# Mutations in a minibinder against a Fusobacteriaceae DUF86 domain-containing protein

The starting design, a 65-residue minibinder, rested its N-terminal loop and first helix against helices of the target, a DUF86 domain-containing protein from Fusobacteriaceae. Nothing was measured in the laboratory: all structures and outcomes were computed.

Target sequence: MSPNIANDLLYILSILESIGKLSEYTKGYSDAEEFFEVVNQMPFNASLSLLVNIGEASGKMSKELREKHVNIPWKTMKNFRNRVAYDYVNLNIFIISDVIKDKLPSILENLEDIVSVELNNKKFILEEYQDAYRQQVL

Starting design: MPRLTEFQTRKLMEIALKHAEKNGNEEAAELTRRYLKRFREGRFTDEEREEFLRRFLEEFKKALQ

Structure prediction before any mutation:
């Protein structure tokens, strides 16, 4: 089994964690401008970092997994990093809010489905993945 | 491999529970509910969490067979 395929579960779980934090940070704010200004922009800036993390983890996903699950917008997710850099310079908080509210929920559901399918098919053999990583960390 | 965080460990088990329930696999679902309860109620060092997850995955794999 390729080491890149062994890492896919870690990248998926990292993306799910980032989406969960984004949901927590934006909870209770229906107005993008209100959220932007909360606590001297600290939660908004944290949200930008989480979107960057999602893009980075998506870019590290194996080609094999991405080709099996074309219903997930892998290119769009990978580009979150570029969108944050460009939109931050232009300060388009409404585009960022739309990504968080309108795109991430379906991405989360689809990623959870991947984990479920891979667990059922026994392709995510976590003990094997963990052993391979321990050997590489020497 | 980097160790799964506490969030990641819990999330993996939650996904496993949803999967077992959707497929009507009550053995796997009950197993996962017990592990989730222990995980939520306990405190784990990183090493204890890794061993906890390893045991869960072994038993979950058997329950899928």
């Amino acid at each position: 089994m390729s080491p890149n395929i062994a890492n896919d579960l870690l990248y998926i779980l990292s993306i799910l964690e980032s989406i969960g934090k984004l949901s927590e940070y934006t909870k209770g704010y229906s107005d993008a401008e209100e959220f932007f200004e909360v606590v001297n922009q600290m939660p908004f800036n944290a949200s930008l970092s989480l979107l960057v993390n999602i893009g980075e983890a998506s870019g590290k996903m194996s080609k094999e997994l991405r080709e099996k699950h074309v219903n997930i917008p892998w290119k769009t997710m990978k580009n979150f990093r570029n969108r944050v850099a460009y939109d931050y310079v232009n300060l388009n908080i409404f585009i960022i809010s739309d990504v968080i509210k309108d795109k991430l929920p379906s991405i989360l559901e689809n990623l959870e489905d991947i984990v479920s399918v891979e667990l059922n098919n026994k392709k995510f053999i976590l003990e094997e993945y963990q052993d391979a990583y321990r050997q590489q960390v020497l | 491999m980097p160790r799964l965080t506490e969030f990641q460990t819990r999330k993996l088990m939650e996904i496993a529970l949803k999967h077992a329930e959707k497929n009507g696999n009550e053995e796997a679902a009950e197993l996962t509910r017990r592990y989730l309860k222990r995980f939520r109620e306990g405190r784990f060092t990183d090493e204890e969490r890794e061993e906890f997850l390893r045991r869960f995955l072994e038993e979950f794999k058997k329950a899928l067979q």

In the binder's loop, Met1, Pro2 and Leu4 gathered around target Leu10. Along helix 1, Phe7 and Gln8 met target Glu17, Lys11 and Lys18 formed salt bridges with target Glu112, Ile15 lay against target Val115 and Ser116, and His19 hydrogen-bonded to target Asn120. All mutations were made in the binder, and each design was compared with its parent sequence, the best design up to that point.

## Design 1: I15V/A16N/E58A

Predicted binding strength for I15V/A16N/E58A was lower than for the parent sequence, which was retained. Ile15 had lain against target Glu112, Val115 and Ser116, Ala16 had grazed target Leu119, and Glu58 in helix 3 had lacked a stable partner. The variant could not be placed reliably. Polar asparagine may have suited the leucine neighborhood poorly, but no mutation was isolated.

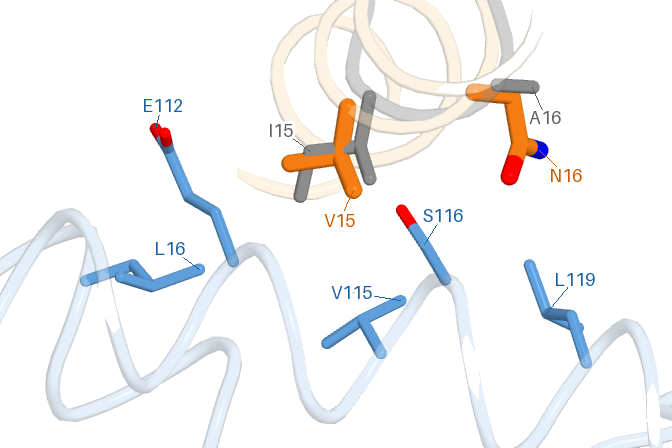
I15V and A16N near target Glu112, Val115, Ser116 and Leu119, with old side chains in gray, new ones in orange and target residues in blue. Throughout, dashed lines are the polar contacts of just the one model drawn; some don't hold up in repeat predictions, and the text doesn't count them.

## Design 2: P2D/L4F/Q8M

P2D/L4F/Q8M was computed to be a probably neutral change and was not kept. In a shifted pose, position 2 exchanged target Leu10 for a backbone hydrogen bond to target Tyr133, while Phe4 kept target Leu13 but lost Leu10. Met8 lay against target Leu13 and Ser14, giving up glutamine's hydrogen bond to Glu17. Binder His19 gained a hydrogen bond to target Ser116, so gains and losses may have balanced.

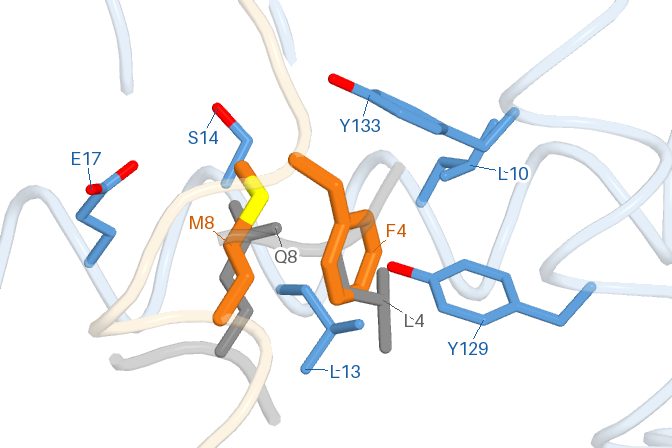
L4F and Q8M with target Leu10, Leu13, Ser14 and Glu17.

## Design 3: F7K/Q8R/R54E

F7K/Q8R/R54E was predicted to disfavor complex formation and was discarded. Phe7 and Gln8 had both engaged target Glu17, whereas Arg54 in helix 3 had made no lasting contact. No dependable pose emerged. Although positive charges near a glutamate might seem attractive, they may have been poor substitutes for the aromatic ring and for glutamine's fit against target Leu13.

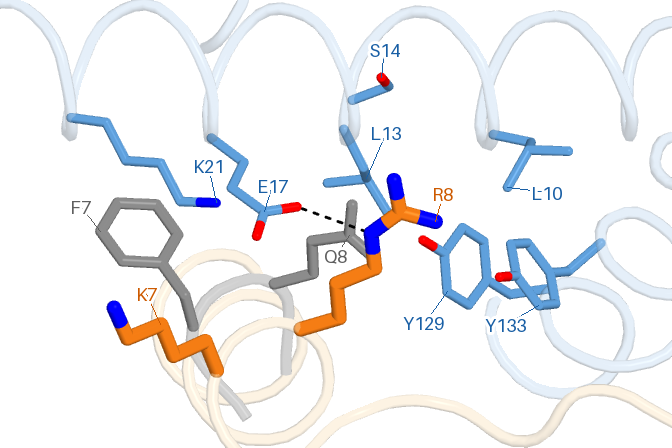
F7K and Q8R near target Leu13, Glu17 and Lys21.

## Design 4: M1P

Modelled binding strength for M1P was level with that of the parent sequence, which stayed in place. Met1 had touched target Leu10, whereas Pro1 lay against target Glu128. Binder His19 gained a hydrogen bond to target Ser116, and binder Lys11 lost its salt bridge to target Glu112. The terminus apparently changed partners without net benefit.

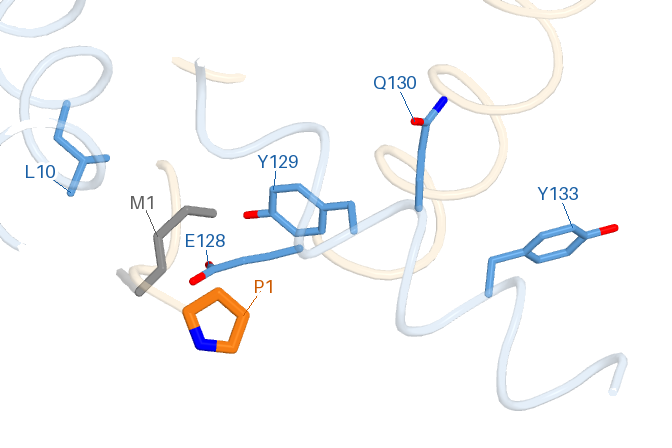
M1P with target Leu10, Glu128, Tyr129 and Tyr133.

## Design 5: L12R/R54L

The prediction marked L12R/R54L as probably a worse binder, and it was dropped. Leu12 in helix 1 had loosely faced target Leu9, Leu13, Val115 and Leu119, while Arg54 had been unengaged. The variant's placement was uncertain. Burying arginine in that nonpolar patch would plausibly be costly, although R54L could also have contributed.

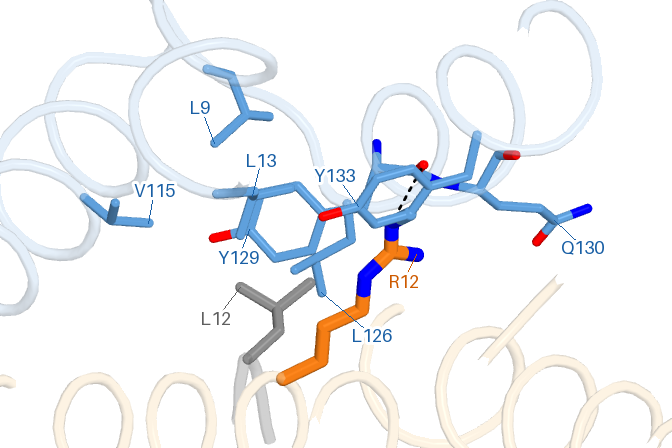
L12R near target Leu9, Leu13 and Val115.

## Design 6: K11H/I15D

K11H/I15D was expected to disfavor complex formation strongly and was not carried forward. Lys11 had lain along target Leu16 and paired with Glu112, and Ile15 had covered target Glu112, Val115 and Ser116. No reliable arrangement was found. Histidine probably weakened the charge pairing, while aspartate put a negative charge beside that same glutamate in place of a hydrophobic contact.

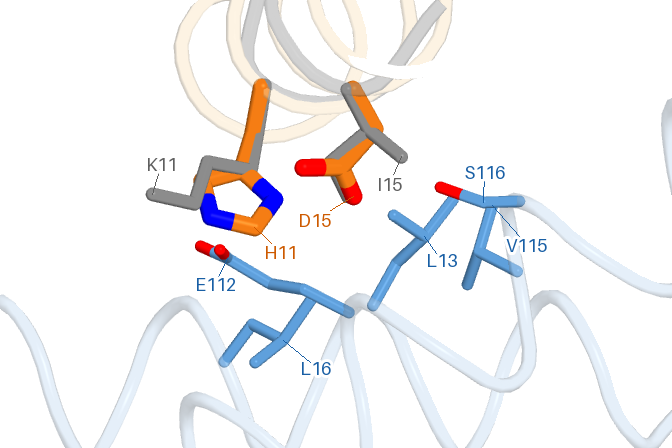
K11H and I15D, with the variant laid onto the parent's pose, near target Leu16, Glu112, Val115 and Ser116.

## Design 7: M1P/E50M/R54M

Computed binding strength for M1P/E50M/R54M was far higher than for the parent sequence, and this design replaced it. Glu50 and Arg54 had made no stable contacts, but both methionines settled against target Tyr129 and Tyr133, with Met54 also reaching Gln130. Pro1 left target Leu10 for Tyr129, Ala132 and Tyr133, and its backbone hydrogen-bonded to target Gln136. Binder Pro2 and Arg3 also engaged the tyrosines.

Flexible, nonpolar methionine fits well against aromatic rings, and helix 3 now supplied an additional binding surface. Because M1P alone had been neutral, the gain probably required one or both methionines, perhaps in cooperation with the proline.

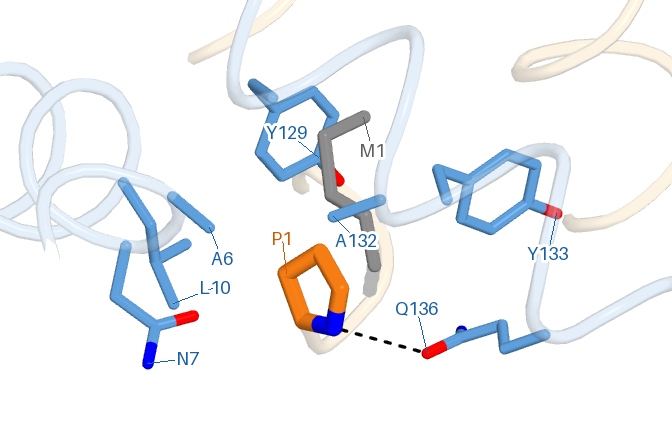
M1P with target Leu10, Tyr129, Ala132, Tyr133 and Gln136.

## Design 8: F7A/M54I/F60Y

F7A/M54I/F60Y was modelled as probably a weaker binder, so the parent sequence stood. Ala7 only brushed target Glu17, which phenylalanine had covered, and binder Gln8 lost its hydrogen bond there. Ile54 kept target Tyr129 and Gln130 but traded Tyr133 for Arg134. In helix 3, Tyr60 retained little of phenylalanine's contact with target Leu119. Looser packing at any of these sites could have accounted for the decline.

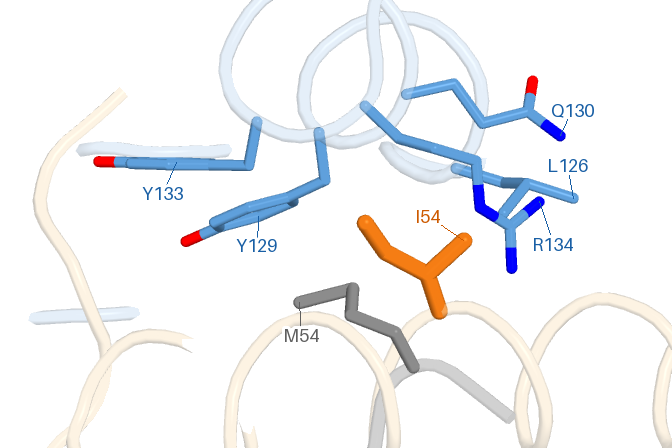
M54I with target Tyr129, Gln130, Tyr133 and Arg134.

## Design 9: P2E/R3M/N23K

P2E/R3M/N23K was predicted to leave complex formation essentially unaffected and was not adopted. Glu2 preserved proline's contact with target Leu10 and its backbone hydrogen bond to target Tyr129. Met3, like arginine, rested on target Tyr133, and position 23 at the far end of helix 1 remained marginal to target Asn120. These contacts seemed to depend little on side-chain identity.

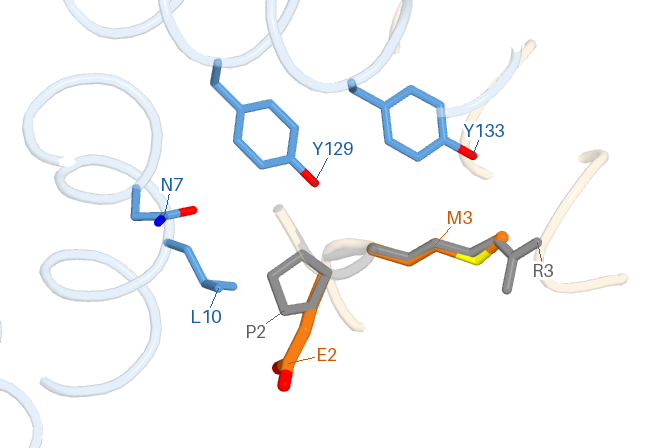
P2E and R3M with target Leu10, Tyr129 and Tyr133.

## Design 10: L4R/H19Q/M50F

Predicted binding strength for L4R/H19Q/M50F fell below that of the parent sequence, which was kept. The pose shifted, with Arg4 abandoning leucine's contacts with target Leu10, Leu13 and Tyr129 for a salt bridge to Glu17 and contact with Gln136. Gln19 hydrogen-bonded to target Ser116 but lost Leu119 and Asn120. Phe50 left target Tyr129 while holding Tyr133 and adding Gln130 and Arg134, and binder Pro1 came away from both tyrosines. The new salt bridge apparently did not repay the lost nonpolar packing.

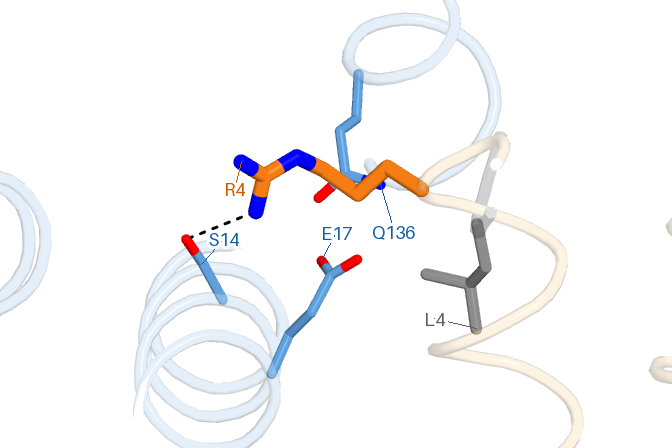
L4R, with the old binder laid onto the new pose, beside target Ser14, Glu17 and Gln136.

## Design 11: I15V/F60L

I15V/F60L was computed to be probably neutral and was set aside. Val15 kept isoleucine's contacts with target Glu112 and Val115. Leu60 largely withdrew from target Leu119, but binder Leu64 moved against that residue, possibly compensating. Valine's tolerance here suggested that other mutations had caused the decline in design 1, though the parent differed.

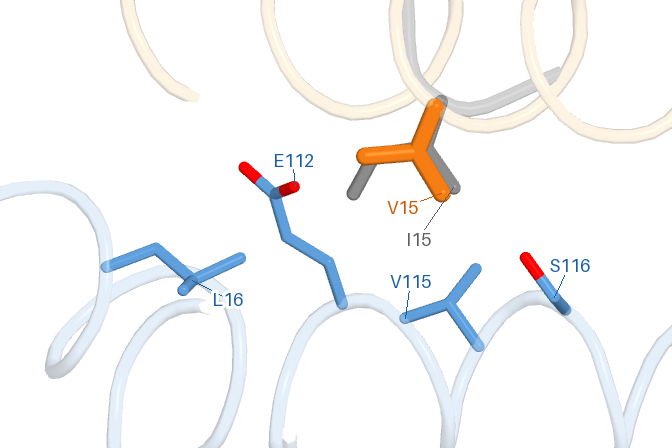
I15V with target Leu16, Glu112, Val115 and Ser116.

## Design 12: E58D

E58D was expected to favor complex formation and became the parent sequence. With helix 3 engaged, Glu58 had lain against target Arg134 and formed a salt bridge with it. Asp58 kept the bridge and added a hydrogen bond to target Gln130, as did the backbone of binder Met54. The shorter side chain probably held its carboxylate where both partners could reach it.

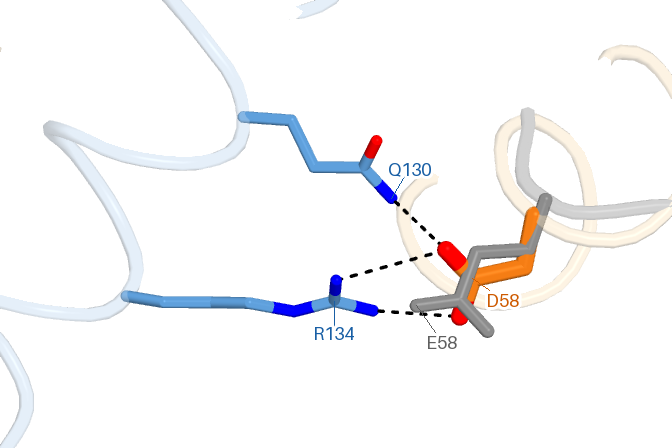
E58D with target Gln130 and Arg134.

## Design 13: K18R/H19E

Modelled binding strength for K18R/H19E roughly matched that of the parent sequence, which was retained. Lys18 had by then only skirted target Glu112, whereas Arg18 formed a salt bridge with it. Glu19 kept histidine's hydrogen bond to target Asn120 but lost the hydrogen bonding to Ser116 and the contact with Leu119.

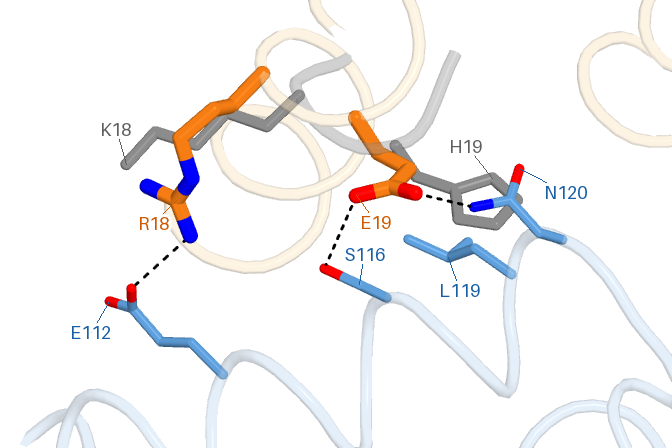
K18R and H19E with target Glu112, Ser116, Leu119 and Asn120.

## Design 14: L57V/L64V

The prediction made L57V/L64V a probably poorer binder, and it was discarded. In helix 3, Val57 still met target Leu126 and Gln130, while Val64 lost leucine's faint contact with target Leu119. Binder His19 also ceased to lie against target Ser116. Valine's shorter reach and lower helix propensity may both have mattered.

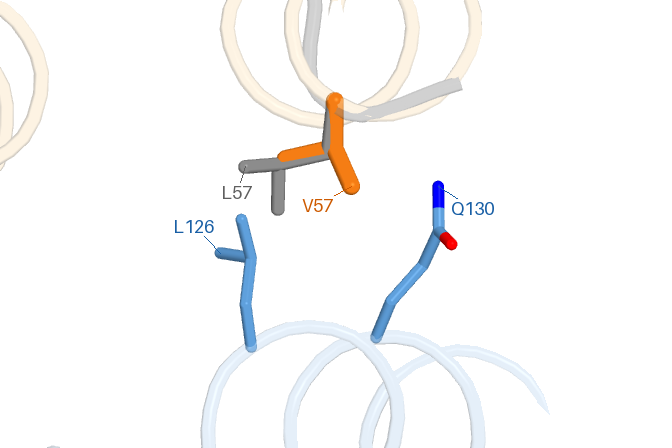
L57V with target Leu126 and Gln130.

## Design 15: K18R

K18R alone was predicted to disfavor complex formation strongly and was not kept. Arginine again turned lysine's marginal contact with target Glu112 into a salt bridge, while binder His19 lost contact with target Leu119. These changes did not explain so large a drop. The neutral result alongside H19E suggested that the effect of Arg18 depended on its neighbor.

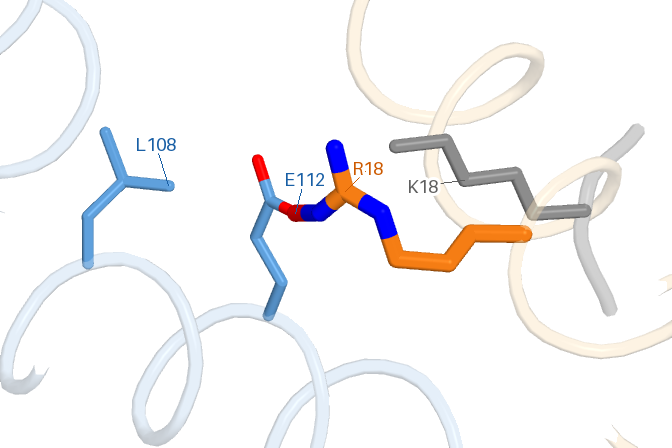
K18R with target Leu108 and Glu112.

## Design 16: L12F/D58W/Q65Y

Computed binding strength for L12F/D58W/Q65Y was lower than for the parent sequence, which stayed in place. Phe12 added target Val115 to leucine's contacts with Leu9 and Leu13. The C-terminal Tyr65 lay against target Lys122, which glutamine had only grazed, and hydrogen-bonded to the backbone of target Leu119. Trp58, however, found no stable partner, forfeiting aspartate's bonds to target Gln130 and Arg134. That loss plausibly outweighed the added contacts.

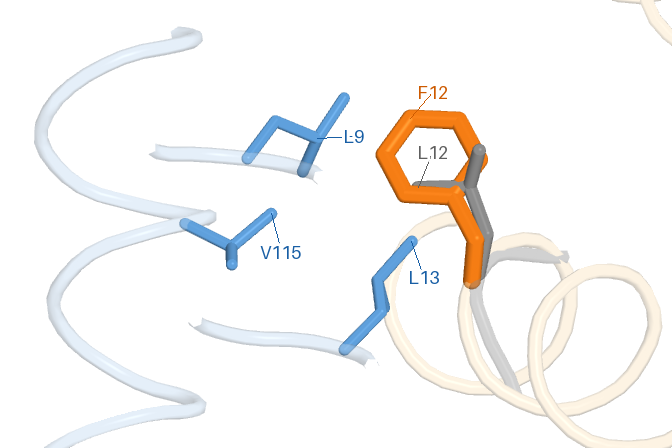
L12F with target Leu9, Leu13 and Val115.

## Design 17: A16L/L53F

A16L/L53F was modelled as probably a better binder and was carried forward. Ala16 had only brushed target Leu119, whereas the larger leucine reached target Leu126, extending the nonpolar interface. Position 53 in helix 3 made no lasting target contact before or after, and binder His19 lost its hydrogen bond to the backbone of target Ser116. A16L offered the more direct explanation, but L53F could have acted through the binder's own packing.

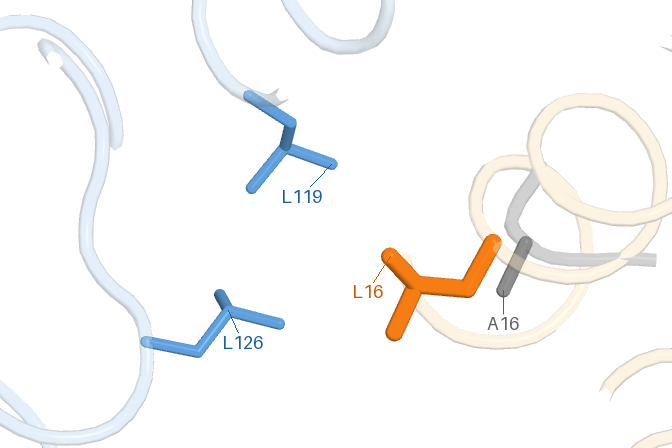
A16L with target Leu119 and Leu126.

## Final design and the target's preferences

Design 17, carrying M1P/A16L/E50M/L53F/R54M/E58D, was the best overall. It was predicted to bind far better than the starting design, with a confidently modelled interface.

Final design: PPRLTEFQTRKLMEILLKHAEKNGNEEAAELTRRYLKRFREGRFTDEERMEFFMRFLDEFKKALQ

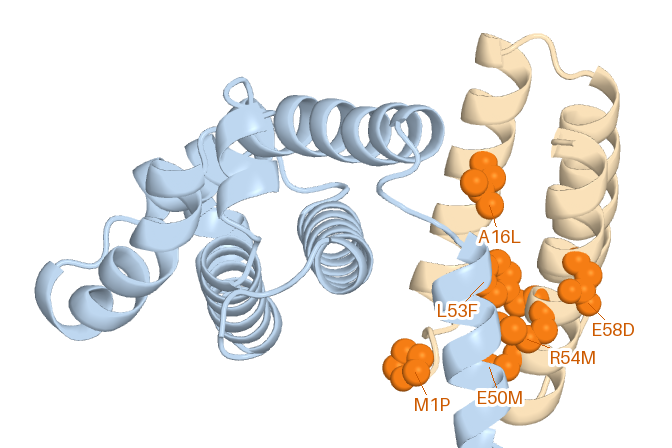
The whole final complex, with the target in pale blue, the binder in pale orange and side chains that differ from the start as orange spheres.

The predictions favored a binder that engaged this target with its N-terminal loop, helix 1 and helix 3 together. The largest gain came when binder Met50, Met54 and Pro1 covered target Tyr129 and Tyr133. Nonpolar side chains also suited binder positions 4, 12, 15, 16 and 57, which faced target Tyr129, Leu13, Val115 and Leu126, while Phe7 lay across target Leu16, Glu17 and Gly20. Around this core, the favored polar residues were Asp58 for target Gln130 and Arg134, Lys11 and Lys18 for target Glu112, Gln8 for target Glu17, and His19 for target Ser116. Binder positions 2, 3 and 23 appeared permissive.

The predictions argued against charged residues at binder positions 4, 7, 12 and 15, smaller side chains at 7, 57 and 64, and tryptophan at 58, although each was tested only in combination. Arginine at 18 was disfavored on its own, showing that an added salt bridge did not ensure better predicted binding.